Interviewer: What is the target, and where does the binder sit?

Designer: It is an MmcQ/YjbR family DNA-binding protein from Sphingomonas. An 80-residue minibinder lies against a mostly helical site that mixes nonpolar and charged side chains. Every structure and outcome here is predicted, with no binding measurements behind it.

Interviewer: The target sequence is: MSEWLDRVRETALLLPGAAEQGDGDDRAFCVEGKPFARVDGDALSVRTADGWTPVSVEGDVDWRLVEDAIARGWELTAPRDLLEAGGR

The starting binder is: QSERERKREGVMEIWEILRRIRDGKDRERLITRLKNLVKDLARYFKDPPFLKRIILRILRGLQRRYGVDLREVIEELERV

Each round is compared with the parent, the best design so far. Binder Arg65 grazes target Asp81, Glu84 and Gly86. Is R65K a good or bad idea for binding?

Designer: Neither, really. Predicted binding holds steady, so the parent stays. Lysine forms a salt bridge with target Glu84, apparently adding little.

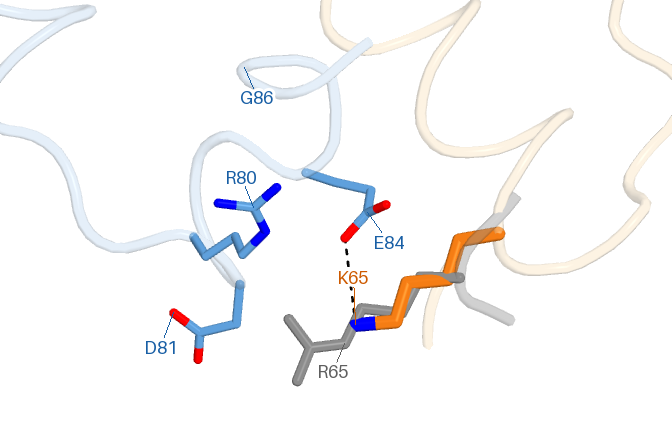
R65K near target Asp81 and Glu84, with the old side chain gray, the new one orange and target residues blue. Only one of the repeated predictions is pictured each time, with dashes for its possible hydrogen bonds; some don't hold up in repeat predictions, and the text doesn't count them.

Interviewer: Binder Lys46 has no stable contact, while Arg53 pairs with target Asp68 and Glu75, beside target Arg72. Should K46P/R53S bind worse than the parent?

Designer: Yes, far worse in the prediction. Neither new residue engages the target, and the binder shifts. The lost salt bridges are a likely cause, though proline could also disturb the binder's second helix.

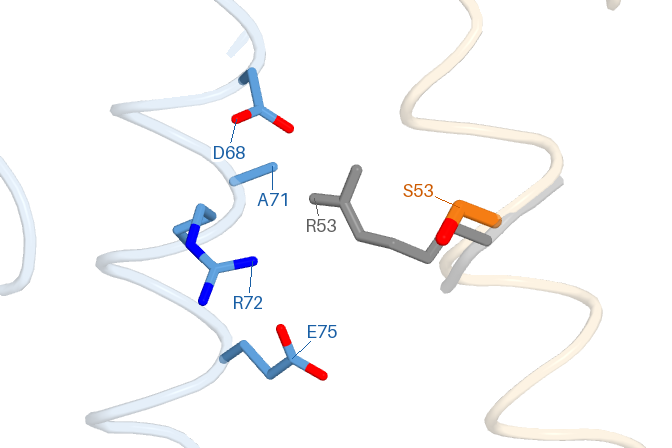
R53S near target Asp68, Arg72 and Glu75.

Interviewer: Binder Ile54 rests against target Pro16, Trp74 and Glu75. Does I54Y bind less or more avidly?

Designer: Less avidly, as modelled. Tyrosine hydrogen-bonds to target Glu75 and the Ala71 backbone, but the binder moves. Accommodating the ring may cost more than those bonds return.

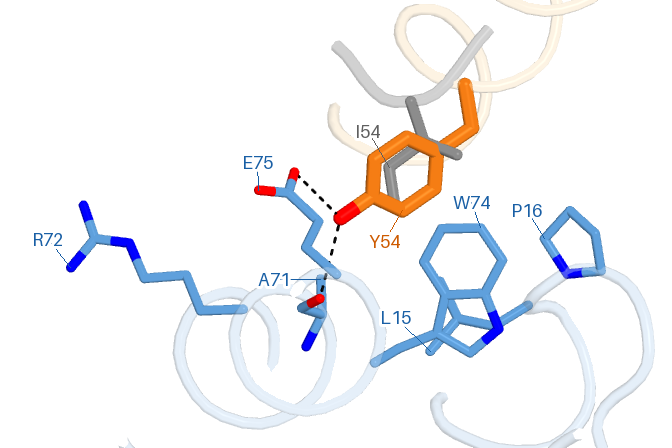
I54Y among target Pro16, Ala71, Trp74 and Glu75.

Interviewer: Binder Trp15 touches target Pro16 and hydrogen-bonds to the Leu14 backbone. Is replacing it and the salt-bridging Arg53, as W15L/R53K, a good idea?

Designer: A bad one; predicted binding drops sharply. The binder cannot be placed reliably, so there are no contacts to interpret, and neither replacement can be singled out.

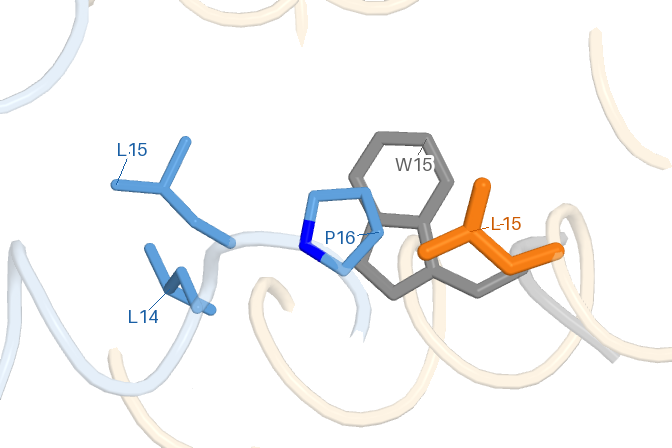
W15L, overlaid on the parent's pose, near target Leu14 and Pro16.

Interviewer: Should I54L, at the binder position facing target Pro16, Trp74 and Glu75, bind worse?

Designer: Yes, it is predicted to. Leucine trades those contacts for target Leu15, and binder Phe50 loses some packing as the pose changes. Together with the tyrosine result, this suggests isoleucine's shape matters.

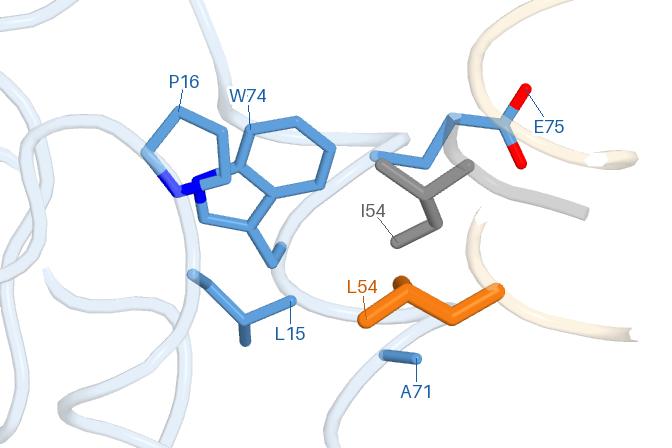
I54L among target Leu15, Pro16, Trp74 and Glu75.

Interviewer: W15F changes the binder's ring beside target Leu14 and Pro16. Less avid or more?

Designer: Less avid, by prediction. Phenylalanine still meets target Pro16 but has no ring NH to donate to the Leu14 backbone, which may explain the loss.

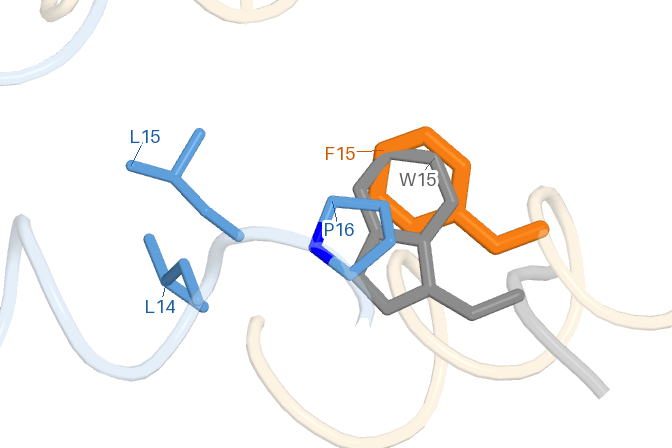
W15F beside target Leu14, Leu15 and Pro16.

Interviewer: R53E reverses the binder charge facing target Asp68 and Glu75. Good idea or bad?

Designer: Bad; computed binding drops. Glutamate finds no lasting partner and the binder shifts, plausibly repelled by those two acids.

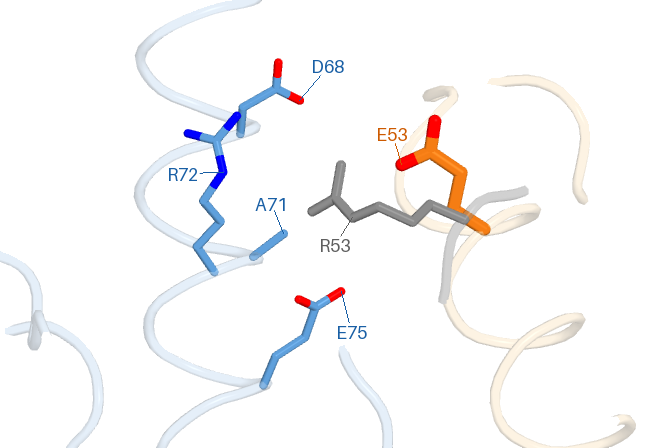
R53E near target Asp68, Arg72 and Glu75.

Interviewer: Binder Leu18 makes no consistent contact, and Asp47 sits near the like charge of target Glu67. Should L18F/D47E bind worse?

Designer: No, it is predicted to bind better, and becomes the parent. In a shifted pose, Phe18 reaches target Leu82, and Glu47 stays clear of target Glu67. Binder Trp15 swaps its hydrogen bond for contacts with target Gly17 and Val31. Added nonpolar contact, reduced repulsion or both could be responsible.

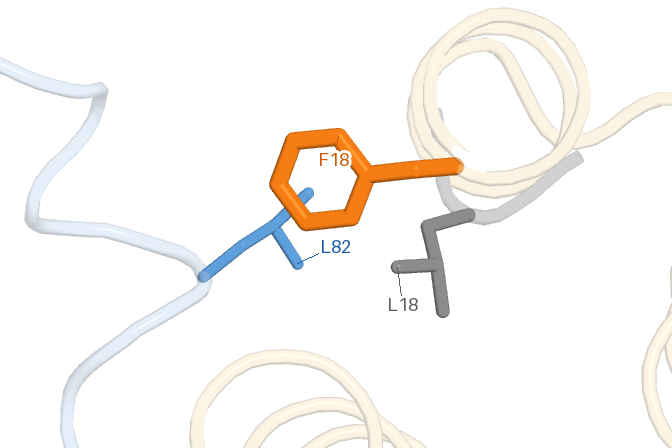
L18F beside target Leu82, with the old binder overlaid on the new pose.

Interviewer: Binder Arg65 now lies against target Asp81 and Leu82, and binder Tyr66 brushes that leucine. Does R65K/Y66H bind less or more avidly?

Designer: Less avidly, in the model. The binder moves, Lys65 meets target Ala85, and His66 holds no contact. Losing contact around target Leu82 may matter, but the two replacements are not separated on this parent.

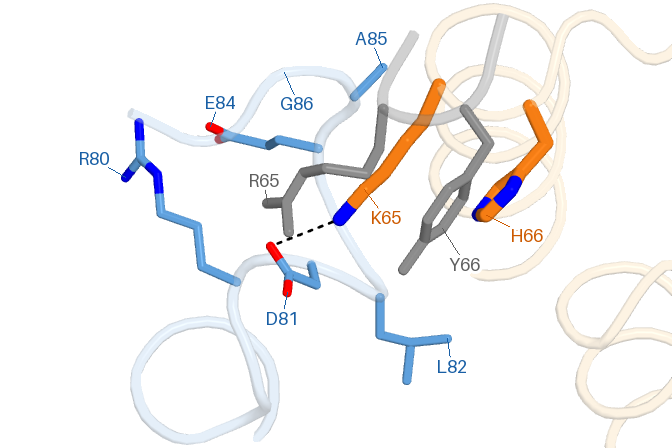
R65K/Y66H near target Asp81, Leu82 and Ala85.

Interviewer: Binder Lys7 and Gly61 only skim target Leu14 and Leu82, respectively. Is K7H/G61E a good idea?

Designer: No, predicted binding falls steeply. His7 settles against target Leu14 and Glu61 just reaches target Leu83. The contacts do not explain so large a loss.

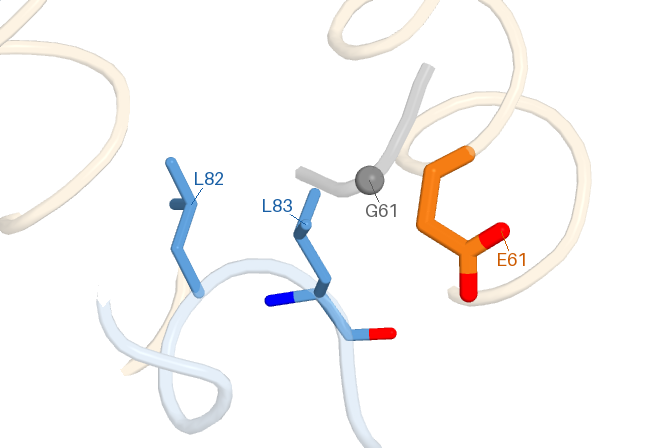
G61E near target Leu82 and Leu83.

Interviewer: Binder Arg53 still bridges to target Asp68 and Glu75. Should R53N bind worse?

Designer: Yes, worse than the parent, as computed. Asparagine keeps neither bridge. Since neutral and acidic replacements both lose, arginine's charge and reach probably matter.

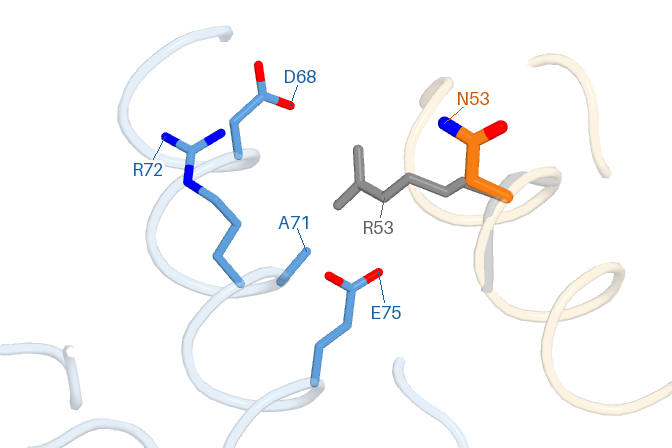
R53N near target Asp68, Arg72 and Glu75.

Interviewer: Binder Arg22 forms a salt bridge with target Glu32. Is R22M less or more avid?

Designer: Far less avid, by prediction. Methionine lies against target Leu82 instead, apparently a poor exchange for the charge pair.

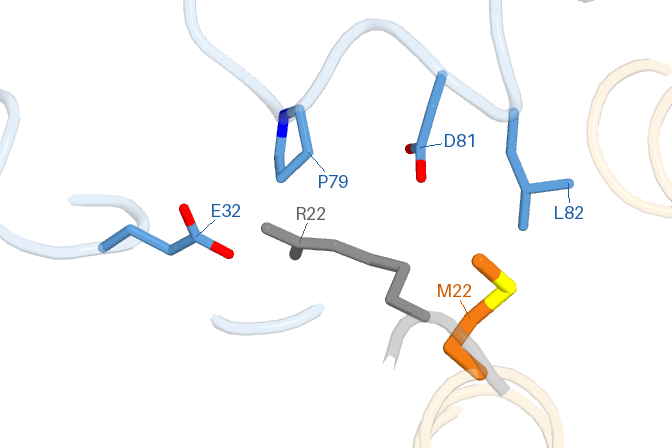
R22M near target Glu32 and Leu82.

Interviewer: Binder Arg8 lightly contacts target Leu13 and Leu14. R8K: good idea or bad?

Designer: Neither. Modelled binding is about level, and the parent stays. Lysine keeps the charge and grazes target Leu14, so little seems to change.

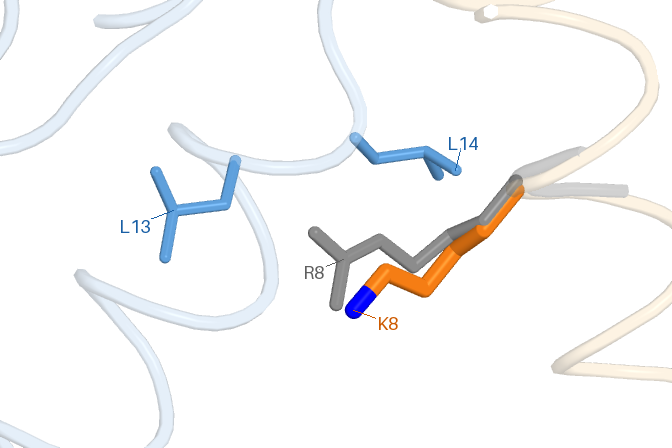
R8K near target Leu13 and Leu14.

Interviewer: Binder Phe50 nestles among target Thr11, Leu15, Glu67 and Ala71, while binder Arg65 meets target Asp81 and Leu82. Should F50W/R65Q bind worse?

Designer: No, about the same is expected, and it is not carried forward. Trp50 adds contact with target Leu14 and a hydrogen bond to Glu67, while Gln65 only brushes target Asp81. A gain and a loss may cancel, or both may be minor.

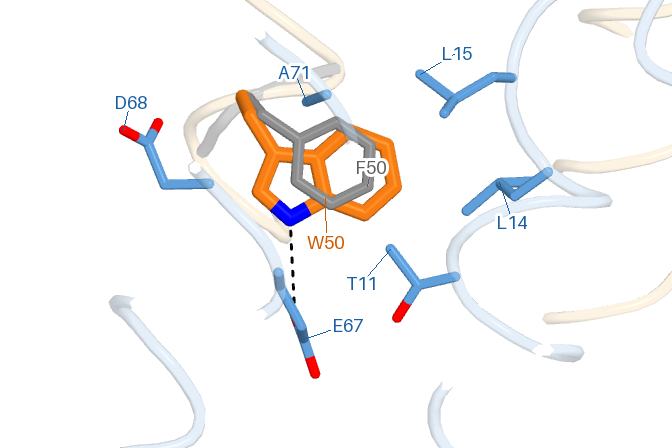
F50W among target Thr11, Leu14, Leu15, Glu67 and Ala71.

Interviewer: Pro48, in a binder loop, touches target Leu14. Does P48W bind less or more avidly?

Designer: About equally, by prediction, so the parent stays. Tryptophan touches the same leucine, and binder Arg8, Met12 and Trp15 engage it too. Other first-helix contacts disappear, perhaps making an even trade.

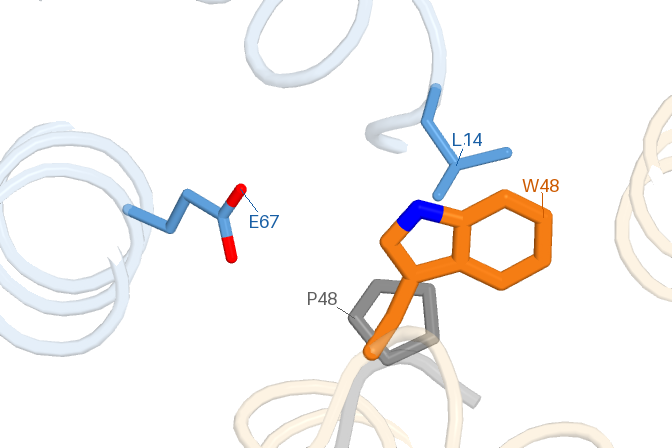
P48W near target Leu14 and Glu67.

Interviewer: Binder Arg22 pairs with target Glu32, and binder Phe50 sits against target Thr11, Leu15, Glu67 and Ala71. Is R22Y/F50R a good idea?

Designer: A bad one; predicted binding drops greatly. Tyr22 meets target Asp81 and Leu82. Arg50 takes over target Asp68 and Glu75, and binder Arg53 loses both bridges. That competition, lost aromatic packing or the removal of Arg22 could each contribute.

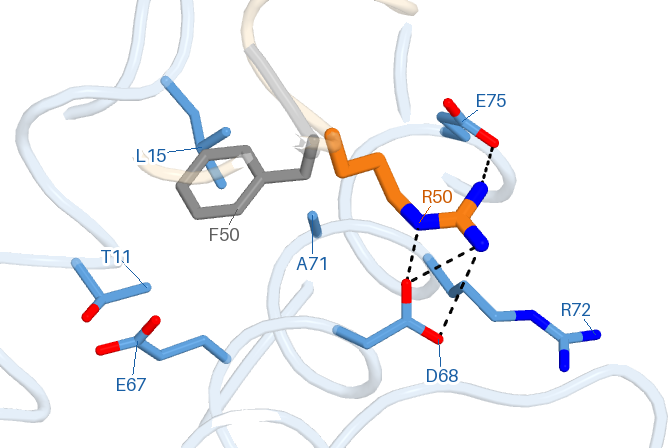
F50R near target Asp68, Ala71, Arg72 and Glu75.

Interviewer: Should P48K, replacing the binder proline that touches target Leu14, bind worse?

Designer: No, it is predicted to bind better and becomes the parent. Lysine forms a salt bridge with target Glu67 and the pose shifts. The binder's first helix changes contacts much as it does with P48W, which suggests the charge pair is the advantage.

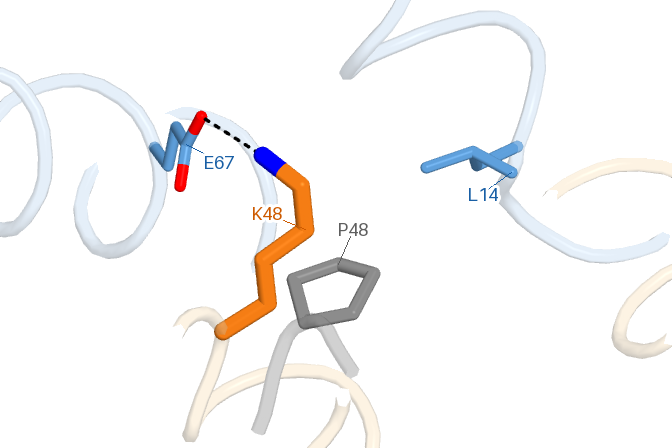
P48K near target Leu14 and Glu67.

Interviewer: Binder Met12 now rests on target Leu14. Is M12Q less or more avid?

Designer: Far less avid, as modelled. Glutamine only skims target Gly17 and Ala18, the pose changes, and binder Trp15 loses its hydrogen bond. A nonpolar side chain here may help seat the first helix.

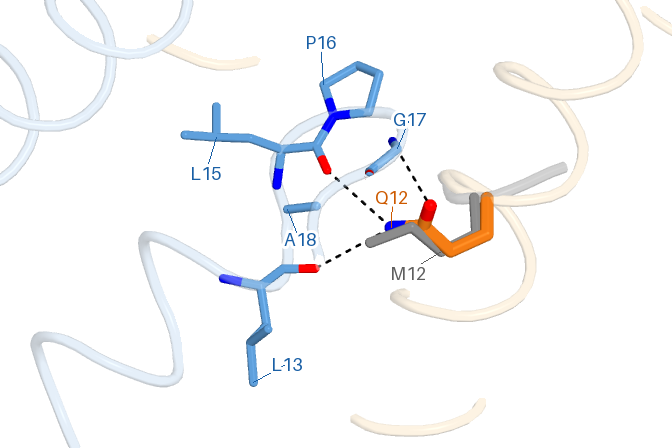
M12Q near target Gly17 and Ala18, with the old binder overlaid on the new pose.

Interviewer: Which design is best overall?

Designer: L18F/D47E/P48K, predicted to be far better than the start, with a confidently modelled interface. Its sequence is: QSERERKREGVMEIWEIFRRIRDGKDRERLITRLKNLVKDLARYFKEKPFLKRIILRILRGLQRRYGVDLREVIEELERV

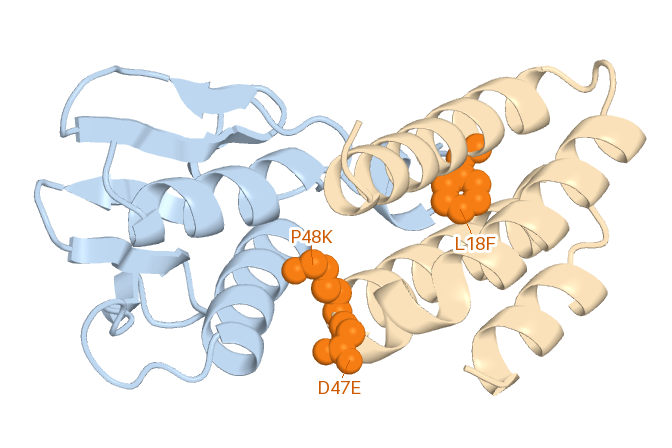
The final complex, with the target pale blue, the binder pale orange and the L18F/D47E/P48K side chains as orange spheres.

Interviewer: What does this target want from a binder?

Designer: The predictions favor positive charges facing its acids: binder Lys48 at target Glu67, and binder Arg53 at target Asp68 and Glu75. Around target Leu14, Leu15, Pro16 and Trp74, they favor the binder's nonpolar Met12, hydrogen-bonding Trp15, an aromatic ring at 50 and isoleucine at 54. They support keeping binder Phe18 and Glu47 together, and Arg22, although none of these is among the final pose's main contacts. They argue against replacing Arg53, shrinking Trp15, reshaping Ile54 or making position 12 polar.